# Designing a minibinder against ribonuclease P protein

The target is the ribonuclease P protein component from Bacteriovoracales.

Target sequence: MELNNSLKFNFPKNNRLLSAKDFSYLKEEALFVRSGLFLFFHKTSQKSDGKTRIGISISSKNCNAVKRNLLKRKIREFFRHSEFRDLNRDIVIVLNKRRFKSVEDSLLKIEADLNAGFKNISKS

Starting binder sequence: DEEDDEEEDRIYPELFQELMSMVAELLANPGADVDELKREAREIIREKGTPDVAEIMEDLFDTLIEMVQNQ

All structures and outcomes here are computed predictions, not measurements of affinity.

## Step 1: E55->K

The starting binder is the first template. Its E55, in helix 3, lies against target K61 and forms a salt bridge with target K97. Predicted binding is weaker with E55->K, so the template stands. The model cannot place the variant reliably, probably because attraction to the target's lysines becomes repulsion.

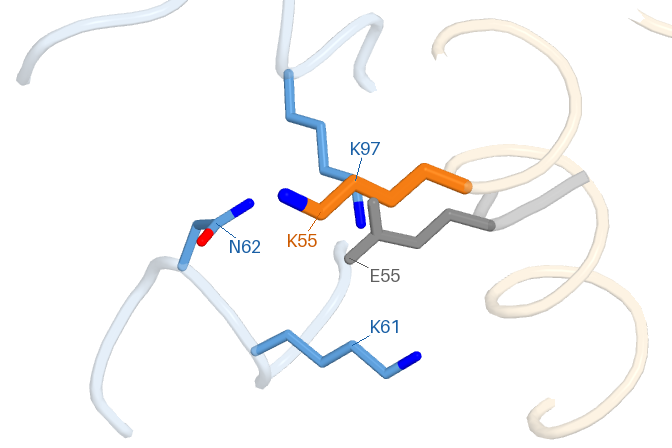
E55->K near target K61 and K97, with the old side chain gray, the new one orange and target residues blue. In every panel, a dashed line is a polar contact in that particular model; the text follows the consensus of the predictions, so the two can differ.

## Step 2: Y12->R, Q17->L, V68->A

In binder helix 1, Y12 rests on target F32, L39 and F41, while Q17 grazes target K27 and E29. Binder V68, in helix 3, meets target F23. Together the changes are predicted to be very harmful, and are discarded. No dependable pose emerges. Arginine seems ill suited to a hydrophobic patch, but its effect is not isolated.

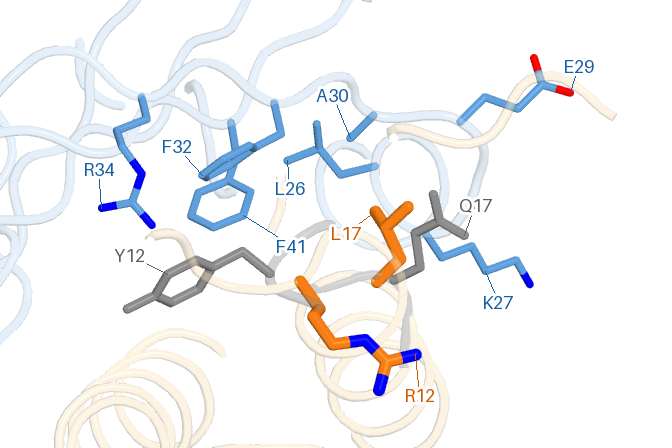
Q17->L and Y12->R, laid onto the template's pose, near target K27, E29, F32 and F41.

## Step 3: D4->E, Y12->F, V53->A, T63->E

Binder D4, in the opening loop, only brushes target R98, and Y12 covers target F32, L39 and F41. Binder V53 and T63, in helix 3, make no lasting contact. This variant is more likely to bind, by the model, and becomes the template.

Binder F12 keeps the tyrosine's partners, and A53 stays off the target. The longer E4 forms a salt bridge with target R98, while binder E63 hydrogen-bonds to target S57 and the backbone of I58 and S59. These polar links may explain the gain, though no change is tested alone.

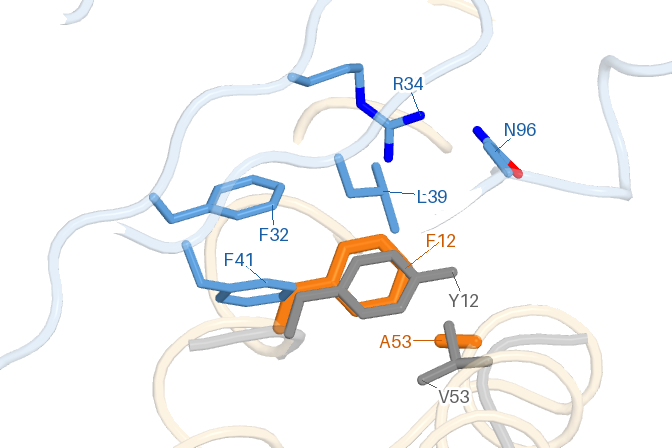
Y12->F and V53->A with target F32, L39, F41 and N96.

## Step 4: Q17->E

Binder Q17 sits at the fringe of target K27 and E29. With Q17->E, predicted binding is much weaker, and glutamine stays. The variant's position is uncertain. Its added negative charge may be repelled by target E28 and E29, so even a light contact can constrain the choice of side chain.

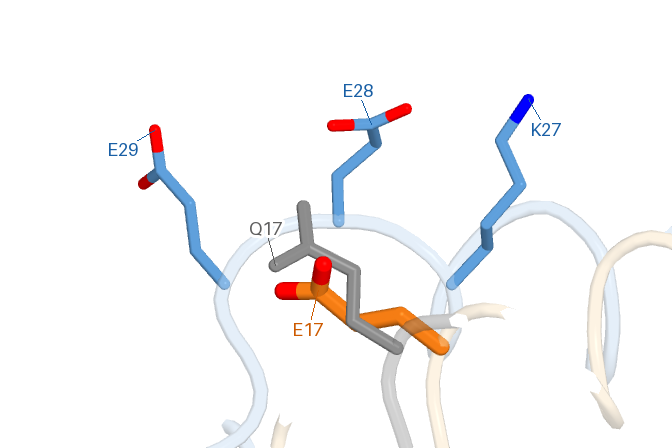
Q17->E beside target K27, E28 and E29.

## Step 5: Q17->W, A24->W, E55->Q, D59->Q

In binder helix 1, Q17 skims target K27 and E29, and A24 touches target S24. In helix 3, E55 pairs with target K97, while D59 pairs with target K61 and K97 and hydrogen-bonds to target S59. The model finds this variant far less likely to bind, and it is dropped. It has no reliable pose; bulky tryptophans, lost salt bridges or both could be responsible.

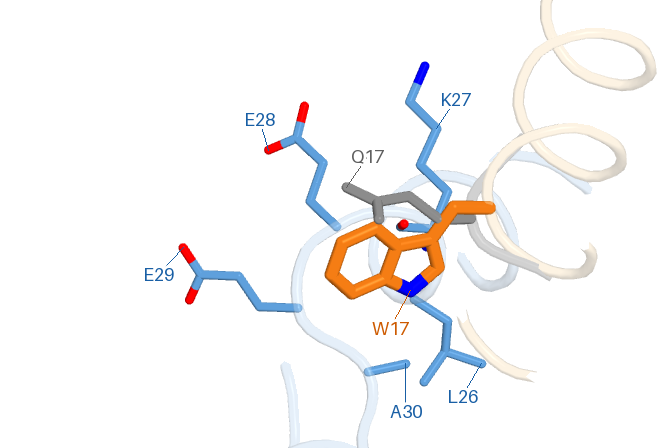
Q17->W near target residues L26 to A30.

## Step 6: P13->V, M20->V, E63->V

Binder P13 contacts target F32, and M20, further along helix 1, contacts target F23, L26 and K27. Binder E63 hydrogen-bonds along target S57 to S59. The combination is predicted to be harmless but no real help, leaving the template unchanged.

Binder V13 and V20 keep the same partners. Binder V63 touches target S57 and S59 without hydrogen bonds, and the salt bridges from binder E4 and D5 to target R98 and R34 disappear. Gains and losses may be cancelling.

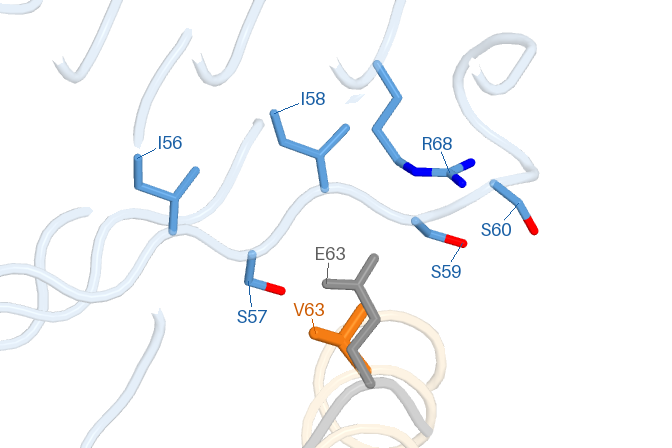
E63->V beside target S57, I58 and S59.

## Step 7: E4->F, E8->L, M57->I

Binder E4 forms a salt bridge with target R98, and binder E8, early in helix 1, pairs with target R34 and R98. Binder M57, in helix 3, leans on target F41. Predicted binding becomes far weaker, and the set is rejected. The model settles on no trustworthy complex. Removing acids beside arginines is a plausible cause, although M57->I may contribute.

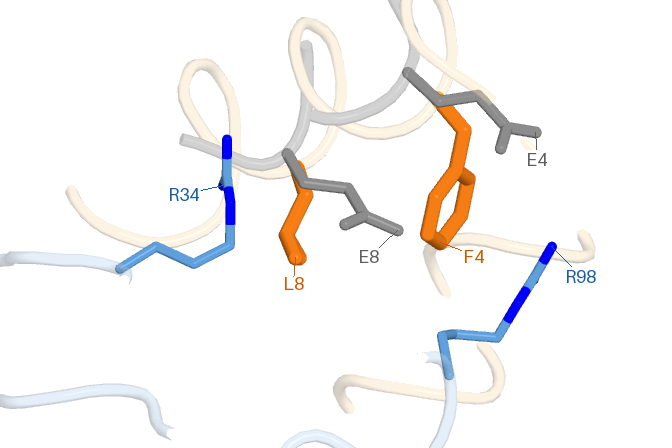
E8->L and E4->F near target R34 and R98.

## Step 8: P13->V

Binder P13, which lies against target F32, now changes alone. P13->V is predicted to be helpful and enters the template.

Valine still meets target F32. Binder F16, M20 and A24 gain contact with target L26, S24 and K27, respectively, while binder V23 and L27 leave target F23 and the E4 salt bridge lapses. Replacing proline restores a backbone NH, which may let helix 1 sit better. The other changes of step 6 apparently offset this benefit.

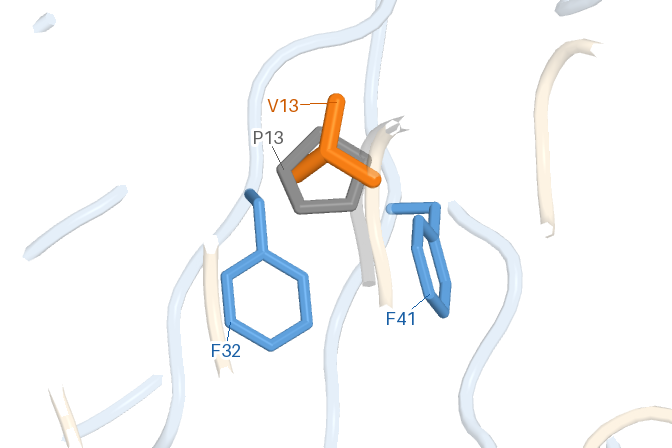
P13->V with target F32 and F41.

## Step 9: F12->M, G49->M, M67->T

Binder F12 touches target F32 and L39, the loop residue G49 has no stable partner, and M67 in helix 3 reaches target S19, A20 and F23. By the model, the variant is much less likely to bind, so it is set aside.

Binder M12 retains only target L39, M49 remains unengaged, and T67 moves to target L18. Poorer coverage of the aromatic target residues F32 and F23 may account for the loss.

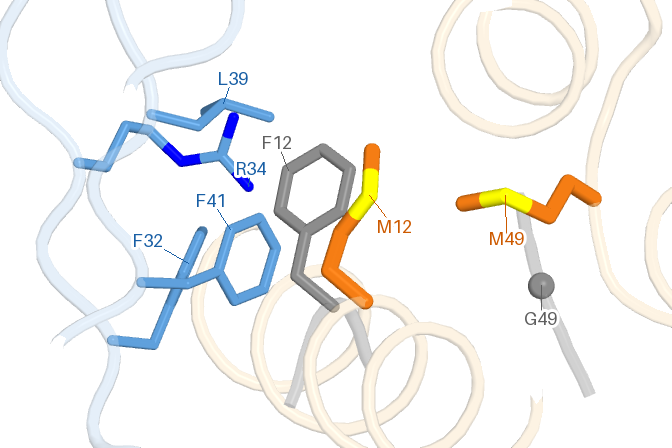
F12->M and G49->M with target F32, L39 and F41.

## Step 10: M20->N, S21->A, E55->Y, L64->K

Binder M20 spans target F23, S24, L26 and K27, and its neighbor S21 grazes target K27. In helix 3, E55 pairs with target K97 and L64 rests on target F23. These changes are predicted to be strongly harmful and are not kept.

Binder N20 hydrogen-bonds to the backbone of target L26 but leaves target F23 and S24, while binder A21 contacts target K27. Binder Y55 trades the salt bridge for a hydrogen bond, and K64 brings charge against target F23. The new hydrogen bonds probably cannot repay the lost hydrophobic and charge complementarity.

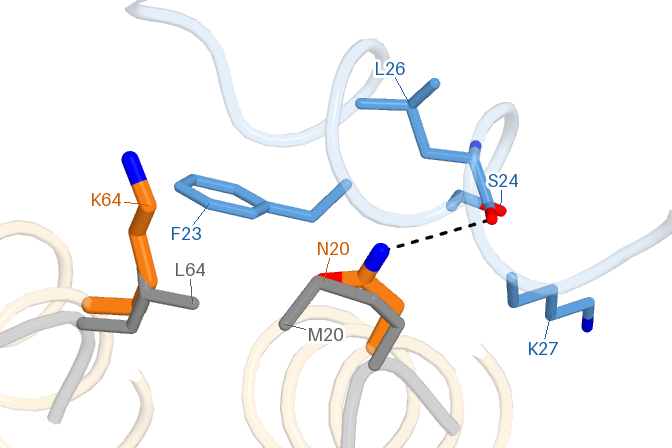
M20->N and L64->K near target F23, L26 and K27.

## Step 11: F16->Y, M20->V, S21->G

In binder helix 1, F16 nestles against target L26, F41 and V92, M20 covers target F23, S24, L26 and K27, and S21 skims target K27. Predicted binding is much weaker, and the template holds.

Binder Y16 exchanges target L26 for A30, V20 loses target S24, and G21 stays marginal. Since M20->V was tolerated in the step 6 combination, a hydroxyl in a nonpolar pocket is a reasonable but unproven suspect.

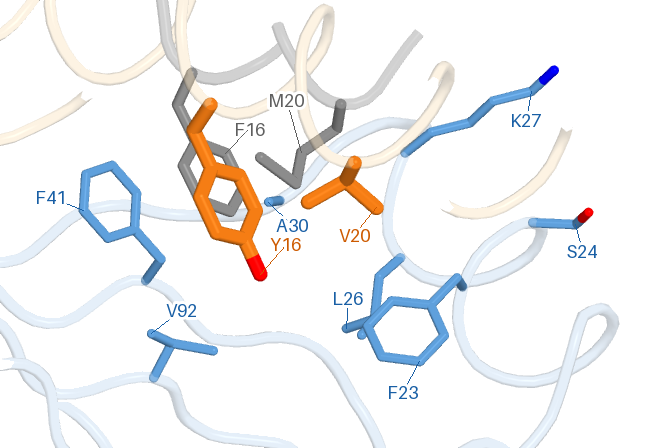
F16->Y and M20->V among target F23, L26, F41 and V92.

## Step 12: D59->L

Binder D59 hydrogen-bonds to target S59 and forms a salt bridge with target K61. D59->L is predicted to be very harmful, so aspartate remains. No convincing pose is found. Leucine can make neither interaction, which suggests that this basic loop needs a polar, preferably acidic, partner.

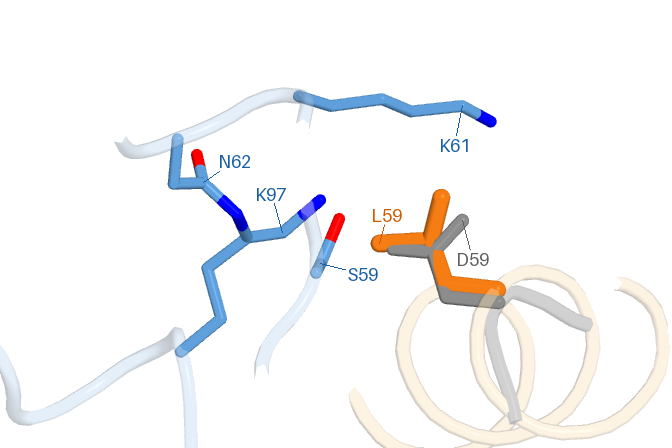
D59->L, laid onto the template's pose, near target S59, K61 and K97.

## Step 13: L60->F

Binder L60, in helix 3, falls just short of firm contact with target S57 and V94. Predicted binding is stronger with L60->F, which joins the template.

The ring reaches target S57, V92 and V94, probably filling space that leucine left open. Binder Q17 also gains hydrogen bonds to the backbone of target E29 and A30, although binder E8 loses its salt bridge to target R98.

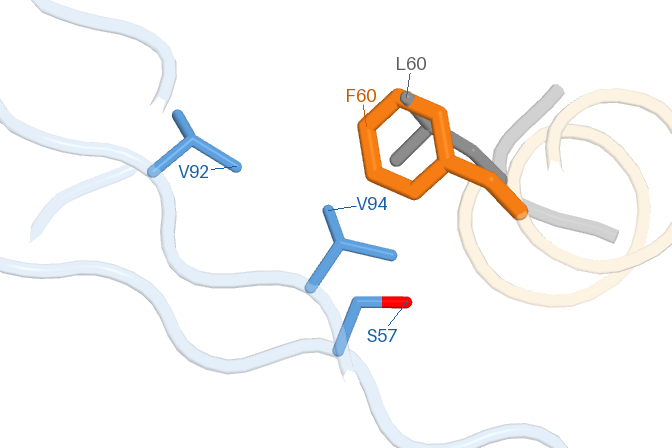
L60->F against target S57, V92 and V94.

## Step 14: Q17->N, S21->R, I56->E, L64->W

Binder Q17 now hydrogen-bonds to the backbone of target E29 and A30, and binder S21 touches target K27. In helix 3, I56 contacts target L39 and K97, and L64 contacts target F23. The variant is far less likely to bind, by the model, and is abandoned. Its pose is unresolved. Asparagine may be too short, arginine may repel target K27, and the helix 3 changes may spoil hydrophobic packing.

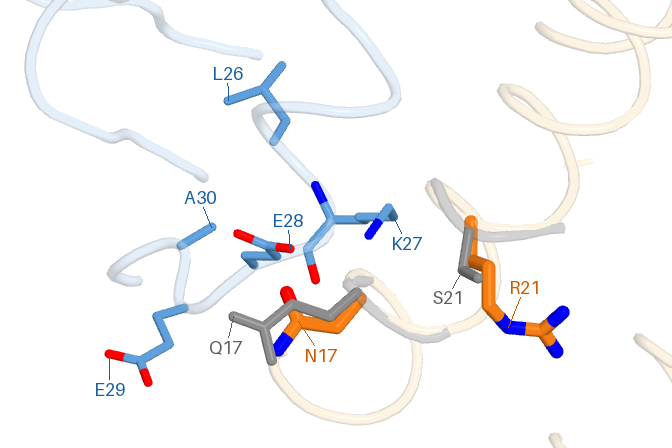
Q17->N and S21->R near target K27, E29 and A30.

## Step 15: D5->S, E6->P, S21->G

Binder D5, in the opening loop, brushes target R34, while E6, at the start of helix 1, has no steady partner. Binder S21 touches target K27. The set is predicted to be helpful and becomes the template.

The new residues make little or no contact, but binder E4 gains contact with target R34 and a salt bridge with target R99. Serine followed by proline often starts a helix well and may reposition the acidic tail. S21->G is evidently tolerable here, making it a less likely culprit in step 11.

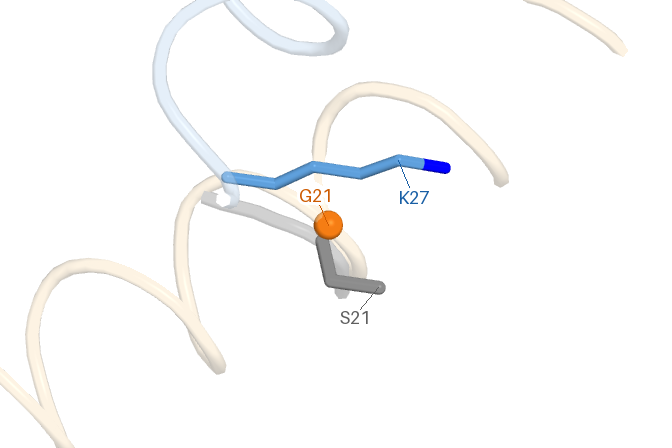
S21->G beside target K27.

## Step 16: E8->Y, M20->Q, E55->K, E63->K

Binder E8 and E55 pair with target R34 and K97, respectively. Binder M20 lies on target F23, L26 and K27, and binder E63 hydrogen-bonds along target S57 to S60. Predicted binding weakens sharply, and none of the changes is retained. The model cannot position the variant with confidence. Losing acids against this basic surface is a likely cause, consistent with step 1.

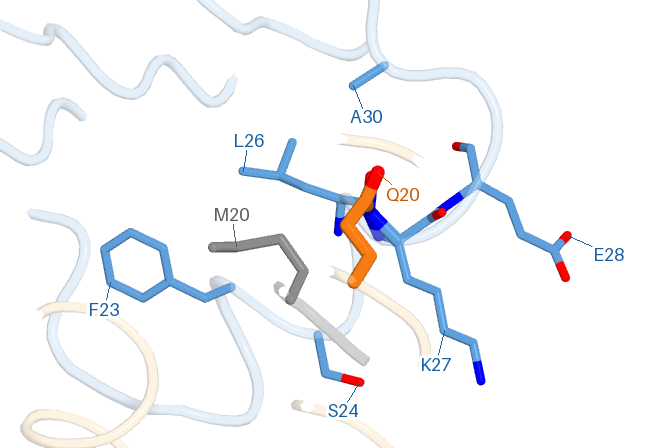
M20->Q near target F23, L26 and K27.

## Step 17: S5->W, V13->W, D52->S, F60->S

Binder S5 grazes target R34, and binder V13 meets target F32. In helix 3, D52 pairs with target R98, and F60 covers target S57, V92 and V94. The combination is predicted to be severely harmful and is discarded. No reliable pose remains. Removing the ring that helped in step 13 probably matters, though added bulk and a lost salt bridge may too.

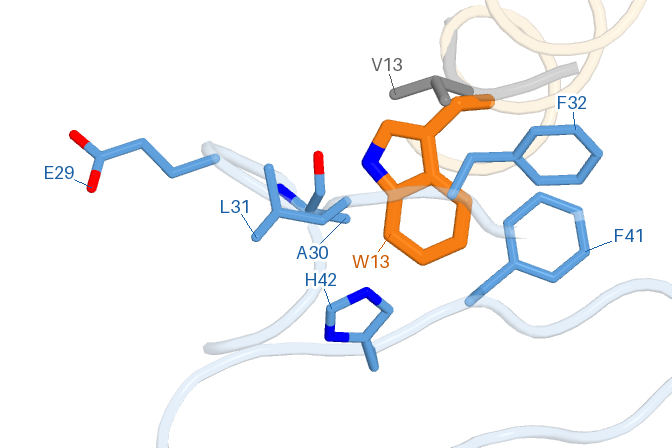
V13->W, laid onto the template's pose, near target A30, F32 and F41.

## The final design and what the target favors

The best design is the template from step 15. It carries D4->E, D5->S, E6->P, Y12->F, P13->V, S21->G, V53->A, L60->F and T63->E. Its interface is modelled with confidence, and its predicted binding is far stronger than that of the starting binder.

Final binder sequence: DEEESPEEDRIFVELFQELMGMVAELLANPGADVDELKREAREIIREKGTPDAAEIMEDFFDELIEMVQNQ

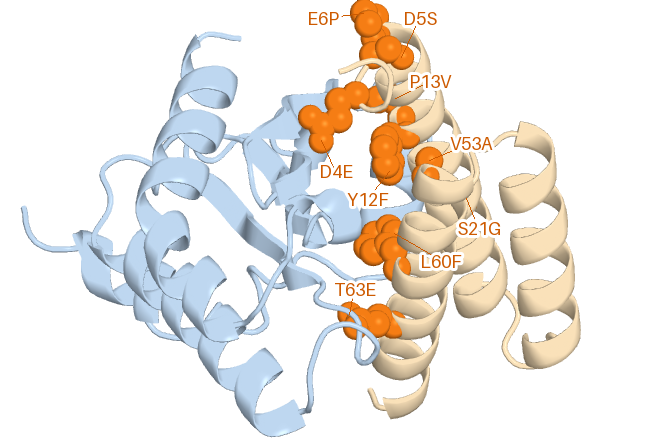
The final complex, with the target pale blue, the binder pale orange and side chains that differ from the start as orange spheres.

The predictions favor a hydrophobic center. Binder F12, V13, F16, I56, M57 and F60 cover the target strands around F32, L39, F41, V92 and V94, with single changes supporting valine at 13 and phenylalanine at 60. Binder M20, V23, A24, L27, L64 and V68 gather around target F23.

Around this center, the model favors acids. Binder E3, E4, E8, D9 and D52 face target R34, R98 and R99, while binder E55 and D59 pair with target K97 and K61. Binder Q17 and E63 hydrogen-bond to the target's backbone.

The clearest things to avoid, by these predictions, are lysine at binder position 55, leucine at 59 and glutamate at 17. Polar residues in the hydrophobic center and added tryptophans also look unfavorable, though that evidence comes only from combined changes.